The target is the toxin CcdB from Enterobacteriaceae.

Target sequence: MEQYCAYENTGSGKKVFPYLINLQHPVANVLKHILVAPVIEQNQLPDTQPPTKICPVITIAGQTYIVMTHMMAGLPQKELGKRVADLTADRAALRDAIAFLINGY

Starting binder sequence: MDEKRLEEVQKEYNKRLSELSELFKKIMKQLDNGEDKEELKASIKEKLEKFEEFKKVLKEYDELVEQ

Modelled complex:
């Protein structure tokens, strides 16, 4: 599983959160679970959208998604499907969102 | 790098991540089951509260790895 790549969600919730982004640093790959954040289509968000600094906007296969950084969780590697996007170009935004969520700046 | 402290923080990381992961799975099941929006909101709120504890551990882990 590559860090900053999006994978299919093959488990529960895939109708709302179709993809999972691997946030896990390769040093932590010895752990049983992969740290992931789900993404949701911008059209499926309720009335108030989260700040883009905390929840970055990304594109997968021509569609716009919001990274729900605050919903990160650990999943077994087997619950991630095929890789659907390389989000390395978005690495700075993803790292900044995590840092902002943790530190407030 | 303080290897003893890193091992302690890694243990706490795993514990807090497990708590988040259980709530994540619960929320995902609630979405599939079409559960009431108020019950879903309550589960999300609980996860966010547990996330606050995870953030402290993640911050310390990140600082230890950077050194």
């Amino acid at each position: 599983m590559e860090q900053y790549c999006a994978y299919e969600n093959t488990g529960s919730g895939k109708k709302v959160f179709p993809y999972l982004i691997n946030l896990q640093h390769p040093v932590a790959n010895v752990l049983k679970h992969i740290l992931v954040a789900p993404v949701i289509e911008q059209n499926q968000l309720p009335d108030t959208q989260p700040p883009t600094k905390i929840c970055p906007v990304i594109t997968i296969a021509g569609q716009t998604y919001i990274v729900m950084t605050h919903m990160m969780a650990g999943l077994p590697q087997k619950e991630l499907g095929k890789r659907v996007a390389d989000l390395t170009a978005d690495r700075a935004a993803l790292r900044d969102a995590i840092a902002f969520l943790i530190n407030g700046y | 790098m303080d290897e003893k402290r890193l091992e302690e923080v890694q243990k706490e990381y795993n514990k807090r991540l497990s708590e988040l992961s259980e709530l994540f799975k619960k929320i995902m099941k609630q979405l599939d089951n079409g559960e009431d929006k108020e019950e879903l909101k309550a589960s999300i709120k609980e996860k966010l509260e547990k996330f606050e504890e995870f953030k402290k551990v993640l911050k310390e882990y990140d600082e230890l790895v950077e050194q």

All structures and changes in binding described here were computed, not measured.

The first variant carried the binder substitutions Lys25→Met + Met28→Phe. Lys25 had grazed target Glu79, while Met28 rested against target Ser12, Gly13 and Phe17. The modelled interface deteriorated sharply, and the binder could not be placed reliably. A rigid ring may fit that target loop less well than flexible methionine.

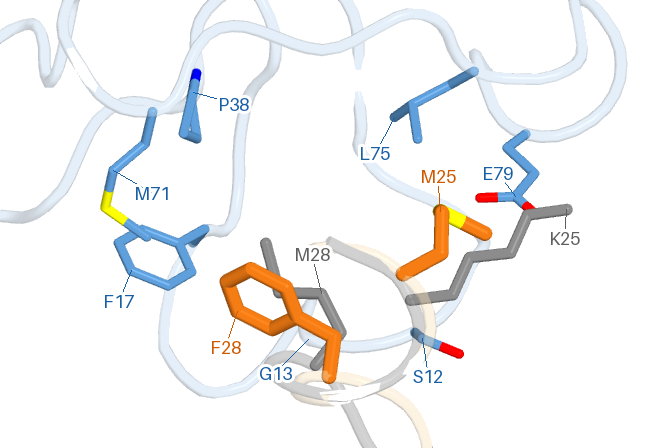
Met28→Phe and Lys25→Met, with old side chains gray, new ones orange, and target residues, including Phe17 and Glu79, blue. In every panel, a dashed line is a polar contact in that particular model; some don't hold up in repeat predictions, and the text doesn't count them.

Ser21→Met + Leu58→Ile changed a serine hydrogen-bonded to the backbone of target Gly74 and a leucine touching target Ile102. The variant came out behind in the prediction. Its contacts were uncertain, but methionine lacks the hydroxyl that probably made that bond.

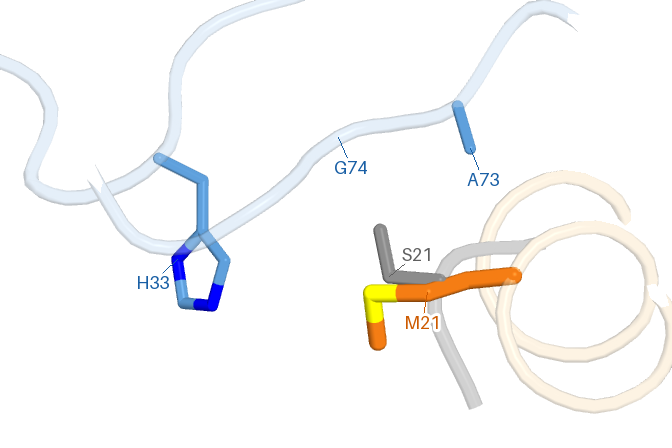
Ser21→Met beside target Ala73 and Gly74.

In Met28→His + Lys55→Ile, the methionine at the target's Ser12 loop was replaced along with a lysine bonded to the backbone of target Leu101. By the model, binding became far less likely. No dependable structure emerged, and lost contacts at either site could have been responsible.

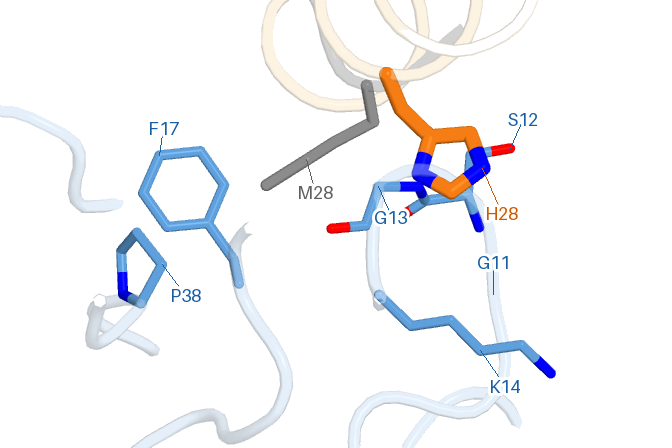
Met28→His, overlaid on the baseline pose, near target Ser12, Gly13 and Phe17.

Lys29→Tyr + Lys55→Val altered one lysine that only brushed target Ser12 and another that lay against target Leu101. The modelled interaction got weaker, with no clear binding geometry. Valine may be too short to reach where Lys55 had.

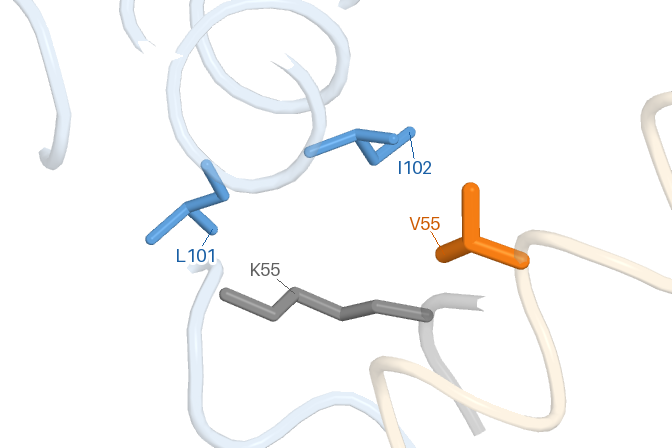
Lys55→Val beside target Leu101 and Ile102.

Tyr13→Ile + Ser21→Trp replaced the residues contacting target Leu31 and Gly74, respectively. The pair was predicted to destabilize the complex greatly. The new contacts could not be assigned, although tryptophan plausibly needs more room than exists so near the target backbone.

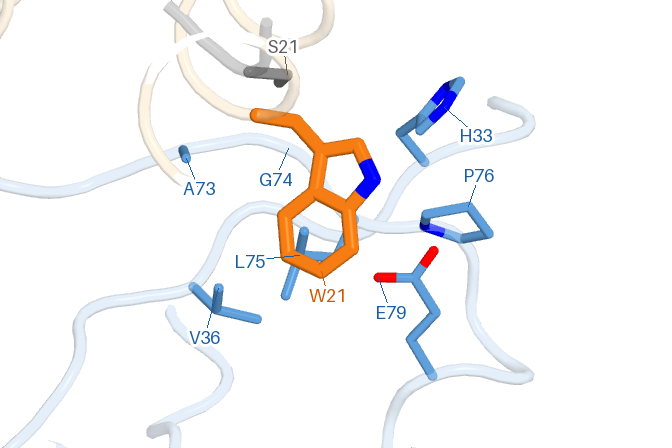
Ser21→Trp, overlaid on the baseline pose, near target Ala73, Gly74 and Leu75.

Lys29→His + Lys47→Leu involved the faint contact with target Ser12 and a lysine hydrogen-bonded to the backbone of target Met71 and Met72. This variant fell far behind in the prediction and lacked a trustworthy pose. A leucine side chain cannot donate hydrogen bonds, which may have contributed.

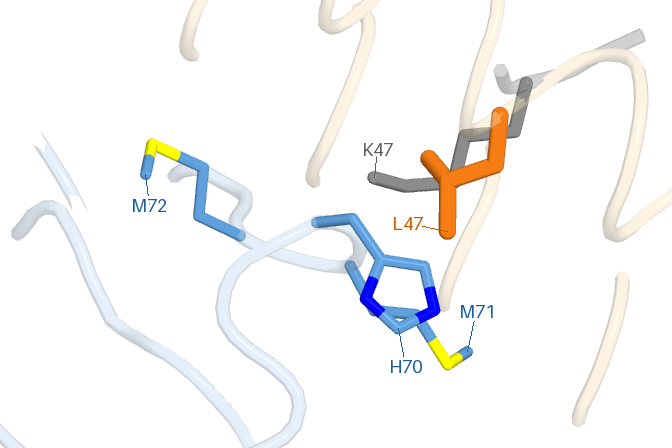
Lys47→Leu, overlaid on the baseline pose, near target His70, Met71 and Met72.

Next came Lys25→Tyr + Asp32→Thr. Lys25 lay near target Glu79, and Asp32 touched target Ser12 while bonding to the backbone of target Gly13. The modelled interaction became much weaker, leaving the geometry unresolved. Removing the charge near the glutamate, or the carboxylate at the loop, could account for this.

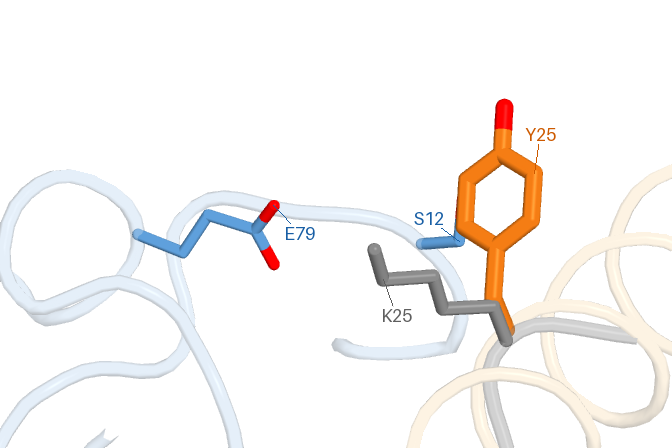
Lys25→Tyr, overlaid on the baseline pose, with target Ser12 and Glu79.

Phe24→Met + Leu58→Ile exchanged a ring nestled among target Pro38, Ala73 and Leu75, and the leucine on target Ile102. The modelled interface deteriorated, and no reliable placement was found. Both substitutions preserved hydrophobicity, suggesting that shape also mattered at one or both sites.

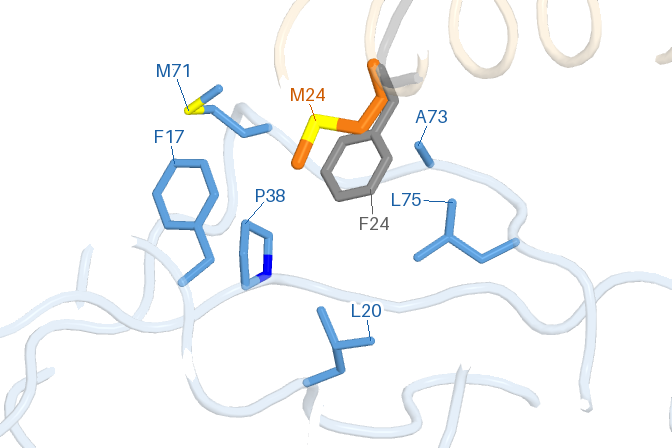
Phe24→Met among target Pro38, Ala73 and Leu75.

Phe24→Leu + Leu31→Trp altered the same ring and the binder leucine that touched target Val16 and Phe17. The model rated the variant less likely to bind. With the pose uncertain, too little bulk at position 24 and too much at 31 were both possible causes.

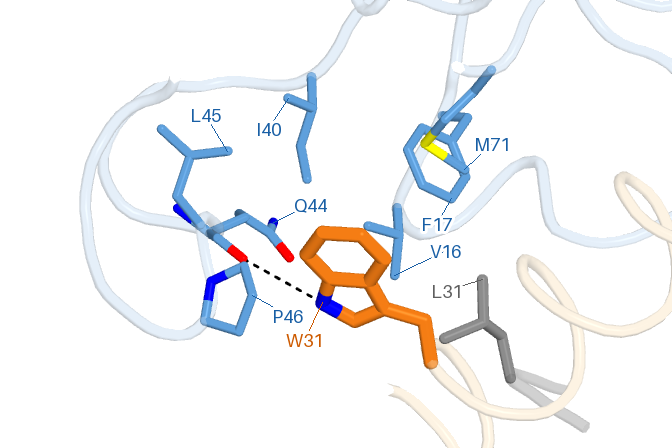
Binder Leu31→Trp near target Val16 and Phe17.

Met28→Tyr + Lys47→Ala replaced residues that met the target's Ser12 and Met71 loops, respectively. Strong destabilization of the complex was predicted, without a credible structure. Alanine probably forfeited the backbone bonds, and tyrosine may have fitted poorly, as suspected for the other rings at position 28.

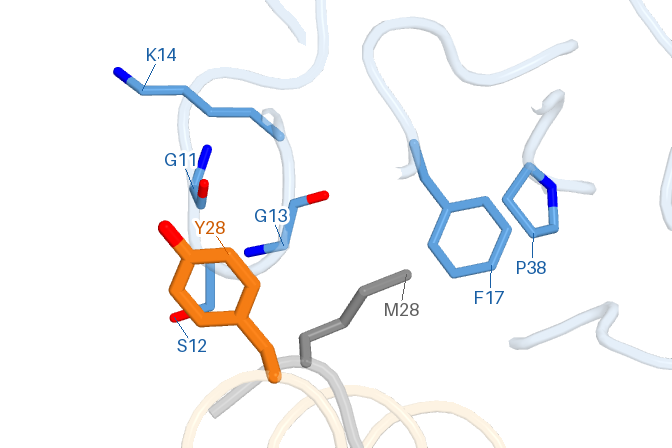
Met28→Tyr, overlaid on the baseline pose, near target Ser12, Gly13 and Phe17.

In Tyr13→Phe + Lys59→Thr, the original side chains leaned on target Leu31 and Ile102, respectively. The prediction put the variant behind the baseline and left its contacts undefined. Threonine may have lacked lysine's reach; the earlier contacts showed no role for the tyrosine hydroxyl.

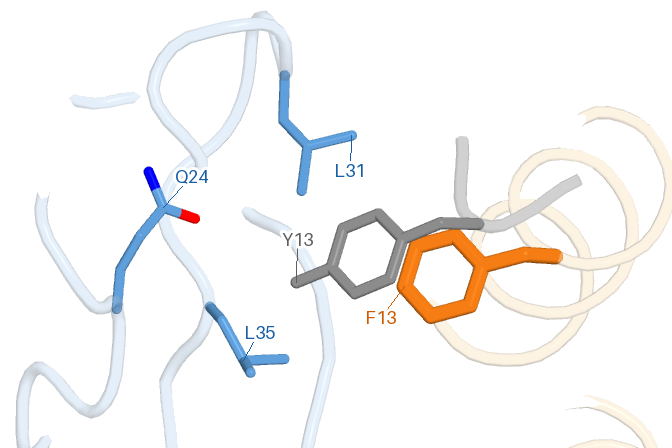
Tyr13→Phe near target Gln24, Leu31 and Leu35.

Ser21→Tyr + Phe24→Tyr changed neighbours that together covered target Ala73 through Leu75. The modelled interaction weakened, and the binder's position was unclear. Crowding at position 21, or a hydroxyl in the nonpolar surroundings of position 24, might explain the loss.

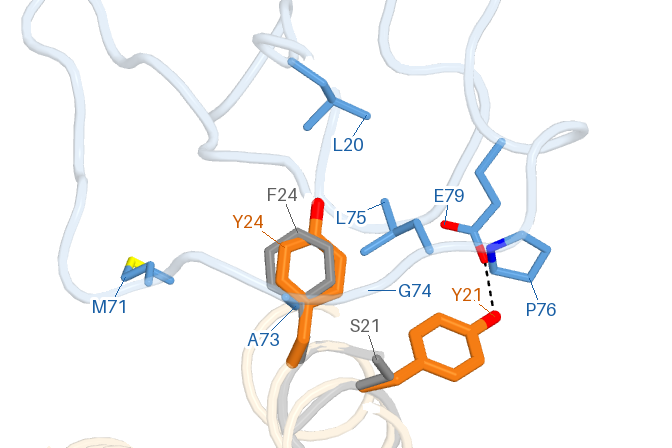
Phe24→Tyr and Ser21→Tyr beside target Ala73, Gly74 and Leu75.

Asp62→Tyr + Val65→Ile altered two residues near the end of the binder's second helix, neither in steady contact with the target. The modelled interface improved greatly, and this variant became the baseline. Tyr62 lay against target His25, Ile65 met target His25 and Val27, and binder Glu66 also gained contact with that histidine. The larger, more hydrophobic side chains probably extended the buried surface, although their separate contributions were unknown.

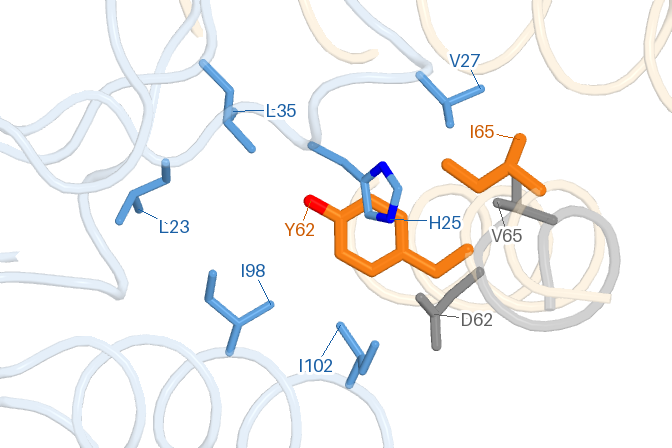
Asp62→Tyr and Val65→Ile near target His25, Val27 and Ile102.

On this background, Lys47→Tyr + Tyr61→Phe changed the lysine bonded to target Met71 and Met72 and a tyrosine now touching target Ala28 and Leu31. The variant was less likely to bind, by the model. Tyr47 still touched target Met71 but kept only the backbone bond to Met72, while Phe61 shifted to target Val27 and Ala28. Some packing was gained elsewhere, but binder Phe54 lost target Met72 and binder Glu66 lost target His25. These losses and the missing bond may have outweighed the gains.

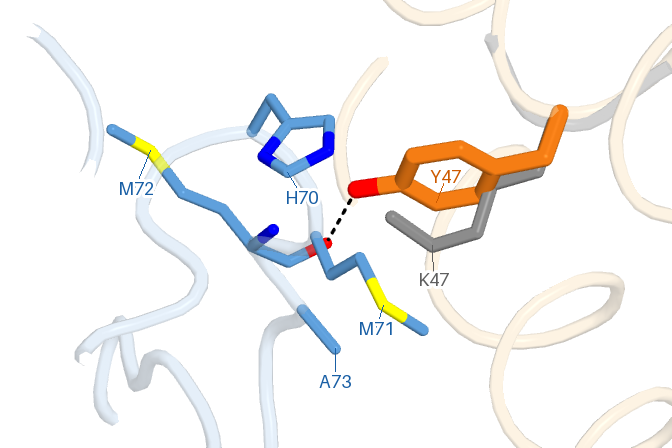
Lys47→Tyr beside target His70, Met71 and Met72.

Phe24→Ile + Ile65→Lys replaced the ring on target Pro38, Ala73 and Leu75 and the isoleucine on target His25 and Val27. The modelled interface deteriorated severely, with no well-defined pose. Hydrophobic packing may have suffered at both patches, one receiving a smaller side chain and the other a charge.

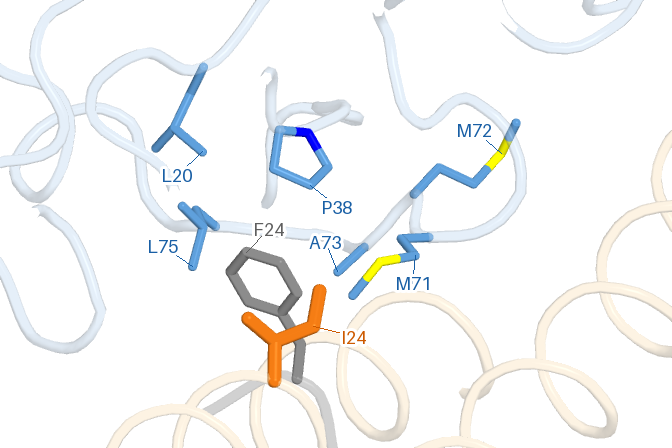
Phe24→Ile, overlaid on the baseline pose, among target Pro38, Ala73 and Leu75.

Ser21→Thr + Lys25→Arg changed the serine bonded to target Gly74 and a lysine that, in this baseline, formed a salt bridge with target Glu79. The variant came out ahead in the prediction, and both substitutions were carried forward. Thr21 kept the backbone bond and added contact with target Ala73, Arg25 kept the salt bridge, and binder Leu48 regained contact with target His70. Threonine's extra methyl group plausibly added packing without sacrificing the hydroxyl, though arginine may also have helped.

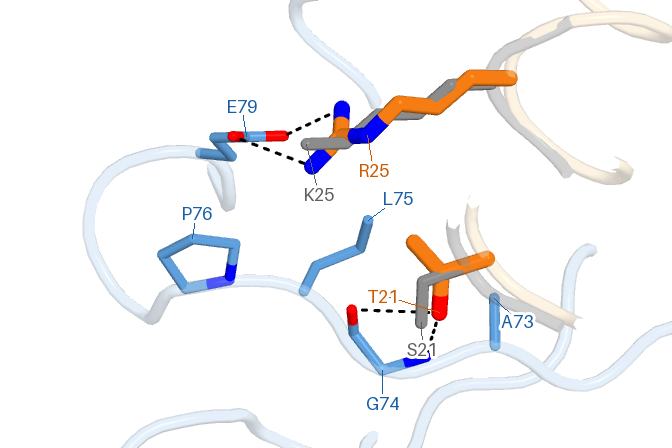
Ser21→Thr and Lys25→Arg near target Ala73, Gly74 and Glu79.

In Phe51→Gly + Lys55→Arg, the phenylalanine had spanned target His70, Met72 and Leu101, and the lysine also touched that leucine. The pair was predicted to destabilize the complex. Arg55 retained its contact, but Gly51 made no lasting one. New contacts from binder Lys59 to target Asn103 and binder Tyr62 to target Ile102 apparently could not replace the ring, and glycine may also have loosened the helix.

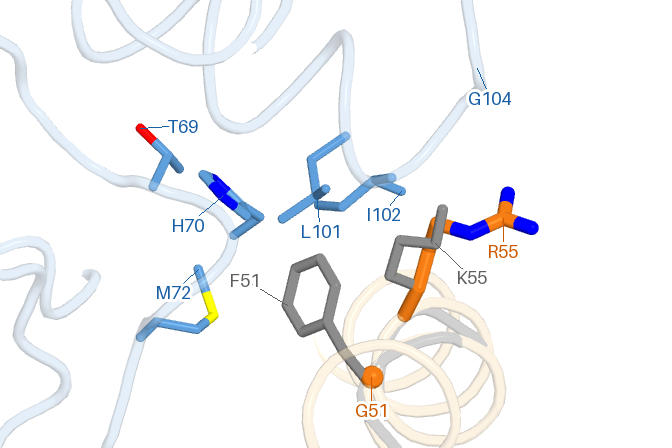
Phe51→Gly and Lys55→Arg near target His70, Met72 and Leu101.

Asp32→Asn + Leu48→Ser replaced the aspartate at target Ser12 and Gly13 and the leucine on target His70. The modelled interaction got far weaker. Asn32 merely skimmed the loop, without the hydrogen bond, Ser48 had no persistent partner, and binder Thr21 lost target Ala73. A neutral amide probably accepts the backbone bond less well than a carboxylate, but the lost leucine packing could have mattered as much.

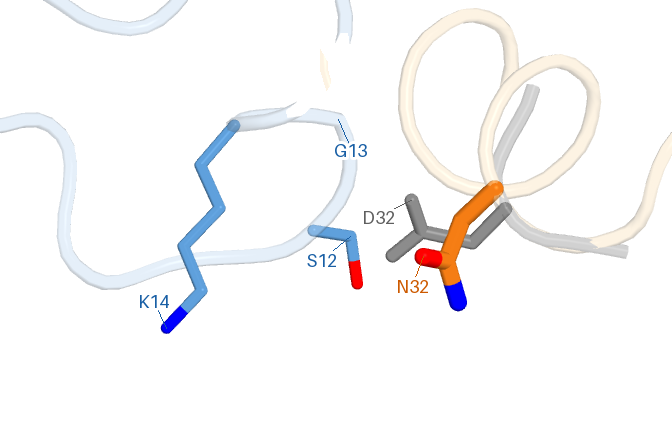
Asp32→Asn beside target Ser12, Gly13 and Lys14.

The best design overall carried Ser21→Thr + Lys25→Arg + Asp62→Tyr + Val65→Ile. It came out far ahead of the starting binder in the prediction, with a confidently modelled interface.

Final binder sequence: MDEKRLEEVQKEYNKRLSELTELFRKIMKQLDNGEDKEELKASIKEKLEKFEEFKKVLKEYYELIEQ

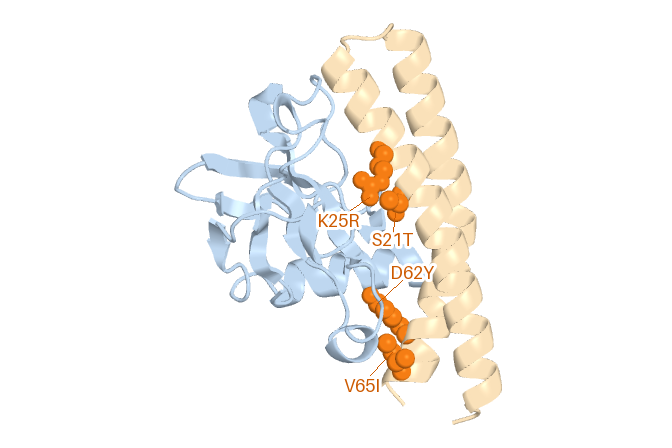
The whole final complex, with the target pale blue, the binder pale orange and the side chains that differ from the start as orange spheres.

Against CcdB, the predictions favor a binder that covers target His25 and Val27 with substantial aromatic and aliphatic side chains, here Tyr62 and Ile65. They also favor keeping binder Phe24 on target Pro38, Ala73 and Leu75, binder Phe51 on target His70, Met72 and Leu101, binder Leu48 on target His70, and flexible Met28 against the target's Ser12 loop.

The preferred polar residues are a small hydroxyl-bearing one at binder position 21 for target Gly74, a positive one at 25 for target Glu79, aspartate at 32 for target Gly13, and lysine at 47 for the backbone of target Met71 and Met72. Because substitutions came in pairs, each preference is an inference. With that limit, the predictions argue against bulk at binder position 21, rings at 28, a charge at 65, replacing the phenylalanine at 24 or 51, and giving up these polar contacts.